Target, a cold-shock domain (CSD) protein from Nitrobacteraceae: MYTGTLVKYLDKRGFGFIAIGAGTDDDRAFFVHISELQKAGVDIPRVGEEFLFDVAEREDGKTRAINLRAL

Starting antibody Fv: VH: QVQLQQSGAEVKKPGESLKISCKGSGYSFTYSSVGWVRQMPGKGLEWMGIINIGKSNTRYSPSFQGQVTISADKSISTAYMQWSSLKASDTAMYYCARQDFVIDEEEESATLLKGFIWGQGTMVTVSS VL: DIQMTQSPSTLSASVGDRVTITCRASQSISSYLAWYQQKPGKAPKLLIYQASKLLSGVPSRFSGSESGTEFTLTISSLQPDDFATYYCQQTYKLPYTFGQGTKLEIK

The two are predicted to dock like this:
């Protein structure tokens, strides 16, 4: 379970990235699909929004943010 | 895309106060750091300090400690630099700068640059 | 503070030349070095981050390398648009200090 902030969102592509290390040496950011944001009640994603979330590893080793809850 | 918009050029006299601004867009201001850089006329770049907005922490280069105040207003995505009493030696171009994330769509990844994207600069001229 | 020593201070070269600019750190900086191009009256522009990674949109004739505490910016075939002053910056440890700059003049 991570806490992070939406730092990028690509409207036309329907995805963004949630960063967990604001003000720290942890520079990781996780891919989030619009469908996960919508499940969390976010219809219009805005950079700066904060979330609780889990990270899932896919078959190809790539990671995504899932199970989002808006803070 | 990161955009930093700085306030306009200033012409001041010694002893006057000044507050200049750097407004961010397209990034999370709350979880970002904004750095400030001075460039005196015809000279190189000097790192002045940085504000870590998420931790409410400001770090100054030693030569600038006590000389300026760096602050921010999270509600309007704006960082500030201010002088309580300007000197002629404060005449310079002042840049704000921040880091950004580089996106690789194919890898579904974003990486912090460890490099800076700059505002357009604010020229401050202090003369009698 | 980490000192960045940049050389040369001025470099004159012709279009088509291969040029190199060197920056040396006073201690290990774990590849956290950035290179910037600055033209007169303009803000510095990031070219290379993390010593060798080229920012999207920067021409491939620019490259960066490192050996220990020595870092090199290379322009493989100099173009007229490359006339500028170049700076290195360590981004490892606050304060994020700069080299003193290299003015690249085109003959």
């Amino acid at each position: 379970m991570y806490t992070g902030t939406l730092v990028k969102y690509l409207d036309k592509r329907g995805f963004g990235f949630i960063a967990i290390g604001a003000g720290t040496d942890d520079d990781r950011a996780f891919f989030v699909h619009i469908s996960e944001l919508q499940k969390a009640g976010v219809d219009i994603p805005r950079v700066g929004e904060e979330f609780l979330f889990d990270v899932a590893e896919r078959e190809d080793g790539k990671t995504r943010a899932i199970n989002l809850r808006a803070l | 895309q990161v955009q930093l918009q700085q306030s306009g050029a200033e012409v001041k006299k010694p002893g006057e106060s000044l507050k200049i601004s750097c407004k961010g867009s397209g990034y999370s201001f709350t979880y970002s750091s904004v750095g400030w850089v001075r460039q005196m006329p015809g000279k190189g770049l000097e790192w002045m300090g940085i504000i870590n907005i998420g931790k409410s922490n400001t770090r100054y280069s030693p030569s600038f400690q006590g000389q300026v105040t760096i602050s921010a207003d999270k509600s309007i995505s704006t960082a500030y630099m201010q002088w309580s009493s300007l000197k002629a030696s404060d005449t310079a171009m002042y840049y704000c700068a921040r880091q950004d994330f580089v996106i690789d769509e194919e890898e579904e990844s974003a990486t912090l640059l460890k490099g800076f994207i700059w505002g357009q600069g604010t020229m401050v001229t202090v003369s009698s | 503070d980490i000192q960045m020593t940049q050389s040369p201070s001025t470099l004159s070269a012709s279009v088509g030349d291969r040029v190199t600019i060197t920056c040396r750190a006073s201690q290990s900086i774990s590849s956290y070095l950035a290179w910037y191009q600055q033209k007169p009256g303009k803000a510095p522009k990031l070219l290379i981050y993390q010593a060798s990674k080229l920012l999207s949109g920067v021409p491939s004739r620019f490259s960066g390398s490192e050996s220990g505490t020595e870092f090199t910016l290379t322009i493989s075939s100099l173009q007229p648009d490359d006339f500028a002053t170049y700076y290195c910056q360590q981004t490892y440890k606050l304060p994020y200090t700069f080299g003193q700059g290299t003015k690249l003049e085109i003959k």

The site spans target strands bearing hydrophobic V7, F15, F17 and F31 and basic K8, R58 and K62, plus a loop with acidic D25 and D27. Antibody residues are marked HC (heavy chain) or LC (light chain) and numbered sequentially along each chain; unmarked residues are the target's. Each mutant is compared with the parent, the best design so far. All structures and binding outcomes are computed, not measured.

## Mutant 1

What does HC N52Y/N57K/E108G/L112A do?

Prediction: A loss. The mutant has no reliable modelled pose. In the parent, HC E108 lies against F31 and K62 and pairs with R64, while HC L112 meets D27. Shrinking both may remove useful contact.

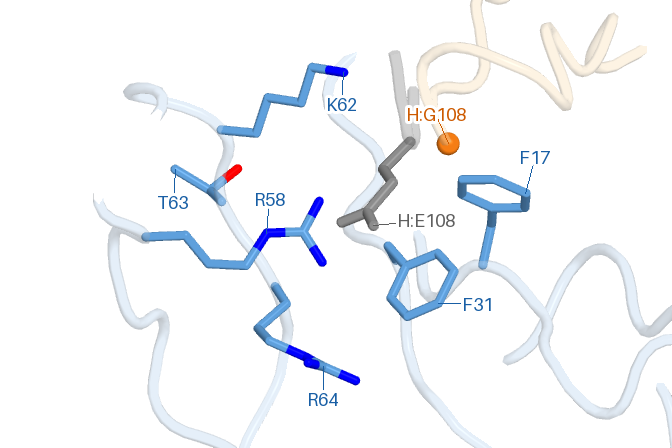
HC E108G near F31, K62 and R64, with the old side chain gray, the new orange and target residues blue. Dashes in these pictures mark polar contacts in a single prediction; the text goes by what most predictions agree on, which may be fewer bonds.

## Mutant 2

How does HC N52Y/F101W fare?

Prediction: A gain, making this the parent. HC Y52 extends the asparagine's contact with G23 to T24 and D25. HC W101, in CDR-H3, keeps V7, A19 and A29 and adds D27. The larger side chains plausibly cover more surface.

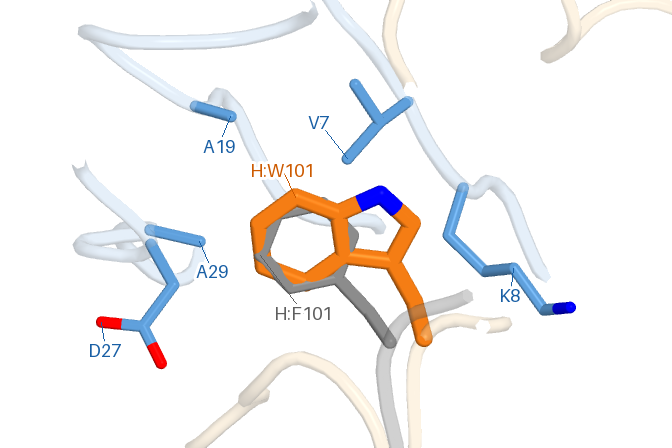
HC F101W among V7, A19, D27 and A29.

## Mutant 3

What follows from HC Y31N/Y52K/G54A/S109D?

Prediction: Little change, so the parent stays. HC N31 trades T5, G48 and a backbone hydrogen bond with G23 for V7. HC K52 keeps only G23, while HC A54 and HC D109 contribute little contact. Neither tyrosine seems essential.

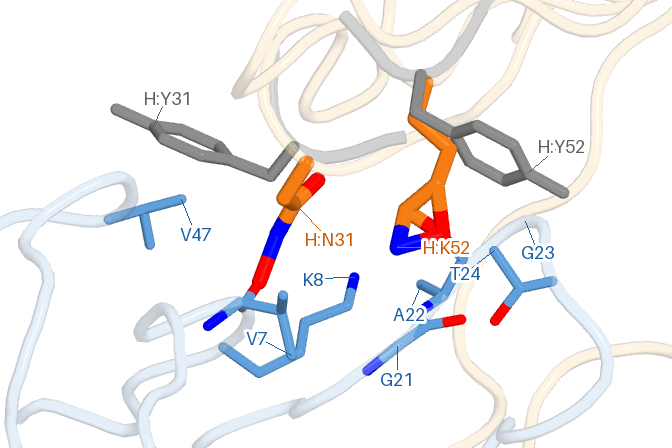
HC Y31N/Y52K near V7 and G23, with the parent overlaid on the mutant's pose.

## Mutant 4

Does HC S32T/Y52N matter?

Prediction: Hardly, and the parent is kept. HC T32 reaches V7, and HC N52 exchanges the ring's loop packing for a hydrogen bond to the A22 backbone. This hints that HC W101 drove the earlier gain, though the threonine could be compensating.

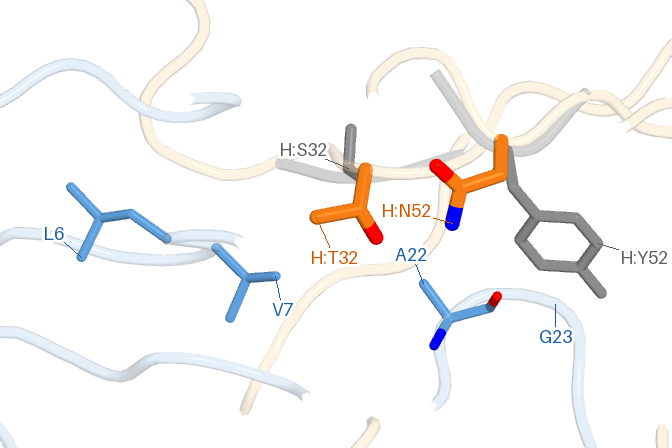
HC S32T/Y52N near V7, A22 and G23, with the parent overlaid on the mutant's pose.

## Mutant 5

What about HC Y52R/D100S/I103P/L112M?

Prediction: A large loss, with docking uncertain. Serine cannot reproduce the salt bridge from HC D100 to K8. Proline replaces an isoleucine resting on K8 and F17 and may distort CDR-H3.

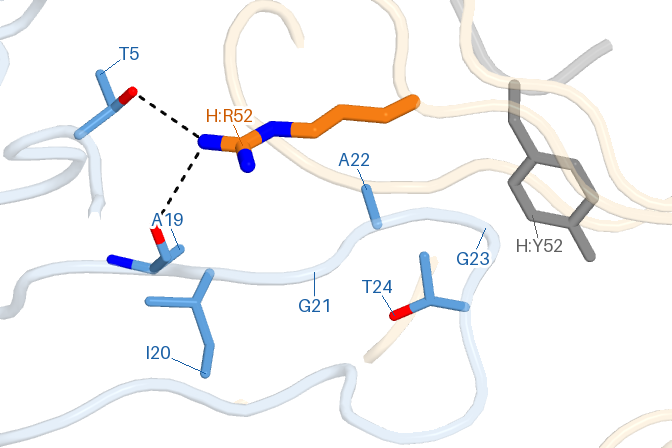
HC Y52R beside A22, G23 and T24.

## Mutant 6

How does HC Y52R/D100H/L112I compare?

Prediction: This too is a large loss, and no dependable pose emerges. HC I103 is intact, so trouble can arise without the proline. Removing the negative charge facing K8 is a shared suspect, but both mutants also alter HC Y52 and HC L112.

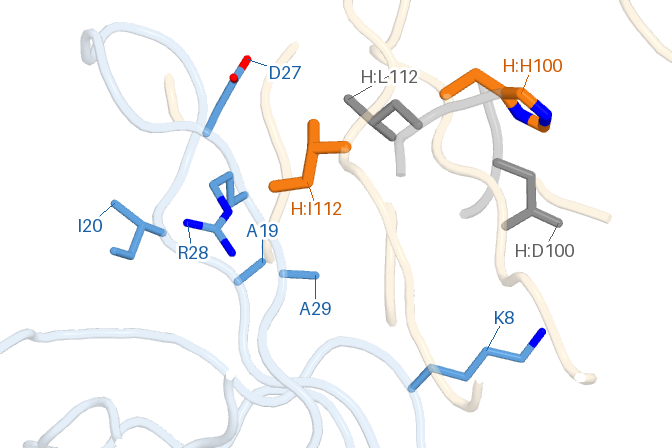
HC D100H/L112I near K8 and D27.

## Mutant 7

What comes of HC W101I/E107W/E108Q?

Prediction: Binding suffers a large loss, and placement is unresolved. Isoleucine offers V7, A19 and A29 less surface than tryptophan, and glutamine lacks the charge that paired HC E108 with R58 and R64. HC E107 only grazed K62.

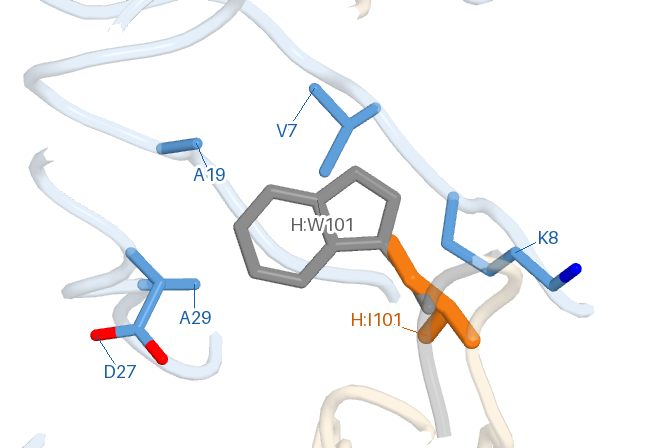
HC W101I near V7, A19 and A29, with the mutant overlaid on the parent's pose.

## Mutant 8

What is the effect of HC Y27L/W101F/L112H?

Prediction: A large loss, without a trustworthy pose. The starting design docked with phenylalanine at HC 101, so that reversal seems an incomplete explanation. Replacing HC L112 against D27, or HC Y27 near V47, may contribute.

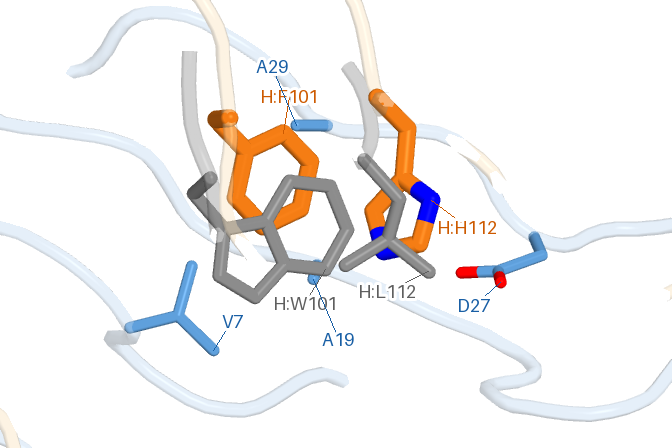
HC W101F/L112H near V7, A19, D27 and A29.

## Mutant 9

Where does HC S32R/E108L/S109T lead?

Prediction: To a gain and a new parent. HC L108 gives up the salt bridges but lies against F15 and F31, a natural setting for leucine, and its backbone hydrogen-bonds to R58. HC T109 meets K62, while HC R32 finds no steady partner. The pose also shifts, bringing LC L94 onto D25, so credit cannot be assigned.

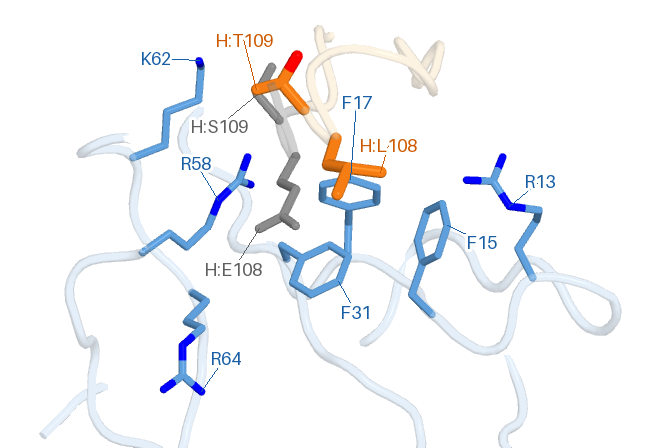
HC E108L/S109T near F15, F31, R58 and K62.

## Mutant 10

What happens with HC Y52R/K114P and LC Y96F?

Prediction: A loss. HC R52 forms a salt bridge with D27, but HC P114 gives up the lysine's bridge to that residue. LC F96 loses a faint contact with D25, and LC L94 leaves D25 too. The new charge pair apparently cannot offset the looser hold on this loop.

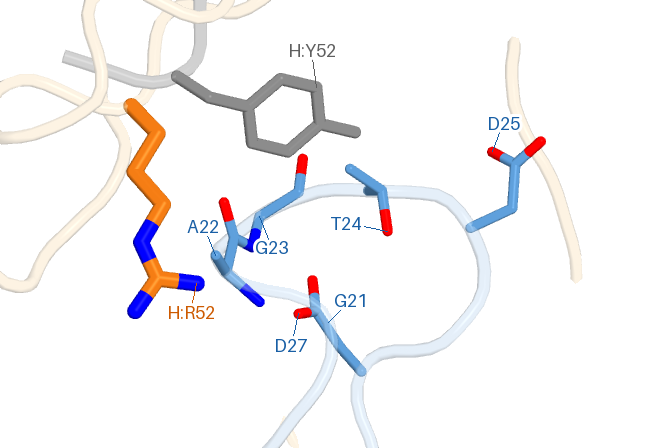
HC Y52R beside A22, G23 and D27.

## Mutant 11

How do HC Y31S/I103V/K114R and LC Y32R perform?

Prediction: They yield a gain and are carried forward. LC R32 bridges to D27, where tyrosine had no steady contact, and HC R114 exchanges its D27 bridge for hydrogen bonds to the T24 and D25 backbone. Arginine's charge and hydrogen-bond donors plausibly suit this acidic loop. HC V103 adds L10 to K8 and F17, while HC S31 only skims the surface. Elsewhere, HC K55 pairs with E50.

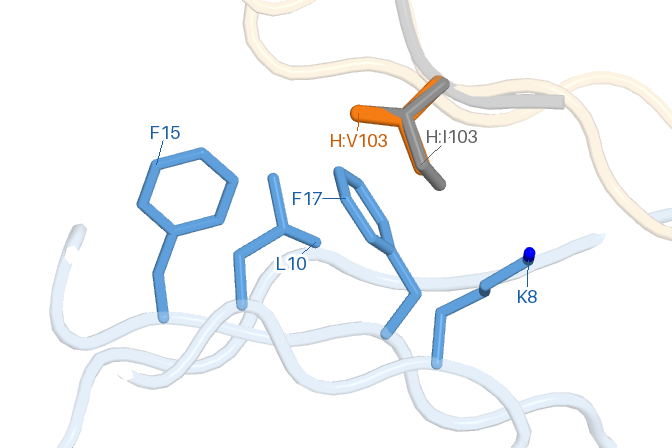
HC I103V against K8, L10 and F17.

## Mutant 12

What results from HC S28A/K55L/L108Q and LC L94I?

Prediction: The loss is large. HC L55 meets T24 but forfeits the E50 salt bridge. Polar HC Q108 retains F31 and a hydrogen bond to R58 but leaves F15. LC I94 loses its backbone hydrogen bond and most contact with D25, while HC A28 remains peripheral. These setbacks may add up.

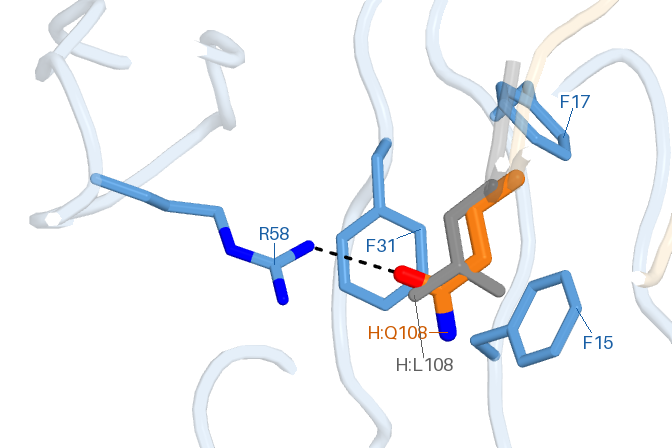
HC L108Q near F15, F31 and R58.

## Mutant 13

What does HC V103I/L108E change?

Prediction: Binding is about level, and the parent stands. HC I103 touches the same residues as valine. HC E108 trades F15 for K62 and salt bridges with R58 and R64. Hydrophobic packing and charge pairing seem comparable here, suggesting that the earlier gains owed much to other substitutions.

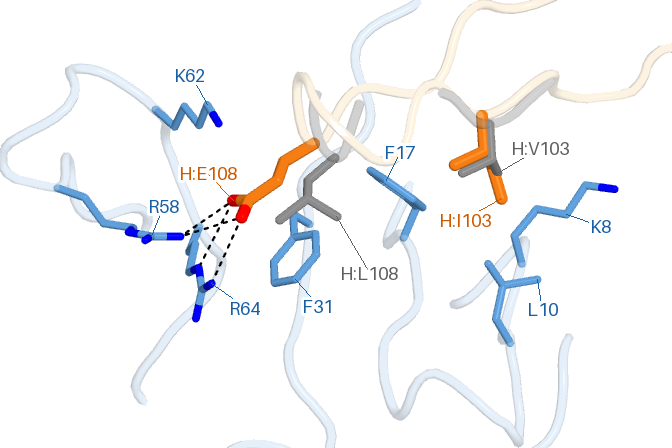
HC V103I/L108E near L10, F17, F31, R58 and R64.

## Mutant 14

How does the antibody respond to HC Y27M/A110Y and LC Y92H?

Prediction: With a large loss. HC Y110 touches V7, K8 and A29 as well as the alanine's partner F17, but the pose shifts and HC R32 loses its hold on V7. HC M27 leaves V47, and LC H92 no longer brushes D25. The bulky ring may push its neighbours out of place.

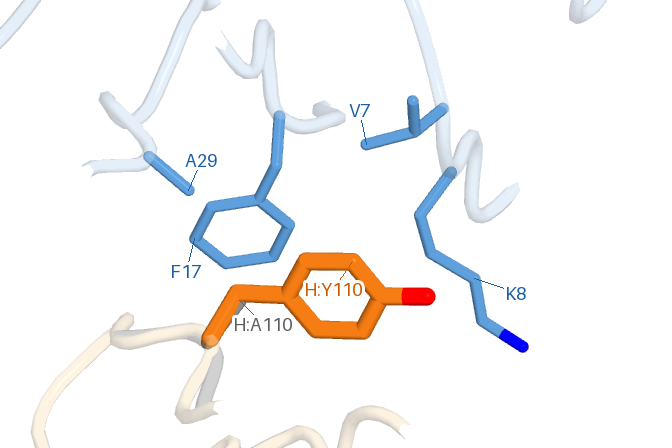
HC A110Y among V7, K8, F17 and A29.

## Mutant 15

What do HC D100G and LC T91S/Y92N/L94R do?

Prediction: They bring a loss. LC R94 adds a salt bridge with D25 and contact with T24, while LC S91 and LC N92 alter little. However, HC G100 cannot pair with K8, and HC W101 loses its backbone hydrogen bond to that lysine. The weakened hold on K8 probably outweighs the new bridge.

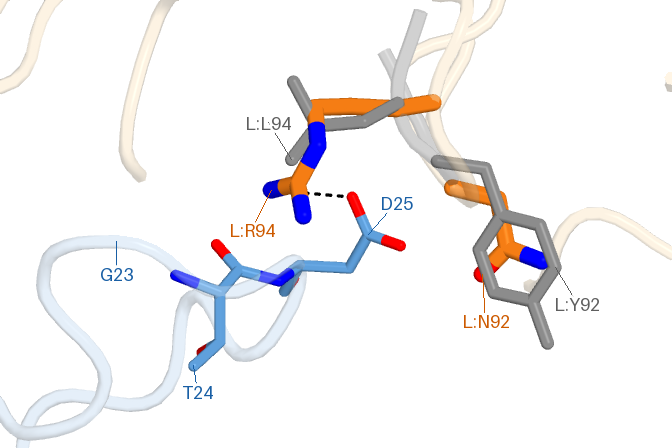
LC Y92N/L94R beside T24 and D25.

## The resulting design

Mutant 11 is the best overall: VH: QVQLQQSGAEVKKPGESLKISCKGSGYSFTSRSVGWVRQMPGKGLEWMGIIYIGKSNTRYSPSFQGQVTISADKSISTAYMQWSSLKASDTAMYYCARQDWVVDEEELTATLLRGFIWGQGTMVTVSS VL: DIQMTQSPSTLSASVGDRVTITCRASQSISSRLAWYQQKPGKAPKLLIYQASKLLSGVPSRFSGSESGTEFTLTISSLQPDDFATYYCQQTYKLPYTFGQGTKLEIK

It carries HC Y31S/S32R/N52Y/F101W/I103V/E108L/S109T/K114R and LC Y32R, with a confidently modelled interface and a large predicted gain over the start.

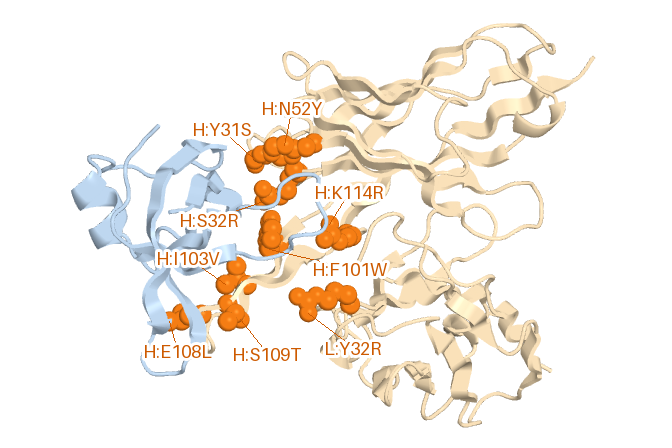
The final complex, with the target pale blue, the antibody pale orange and side chains that differ from the start as orange spheres.

## What the target wants

The predictions favor an interface centred on CDR-H3: an acid at HC 100 for K8, tryptophan at HC 101 over V7, A19 and A29, and valine or isoleucine at HC 103 against L10 and F17. HC 108 can use leucine against F15 and F31 or glutamate against R58 and R64. Around the acidic loop, they favor arginines at HC 114 and LC 32, with leucine retained at HC 112. HC K55 supplies a partner for E50.

They disfavor removing HC D100, replacing HC L112, placing glycine or glutamine at HC 108, putting a bulky ring at HC 110 and using arginine at the otherwise tolerant HC 52. Every mutant combines substitutions, so each preference remains an inference.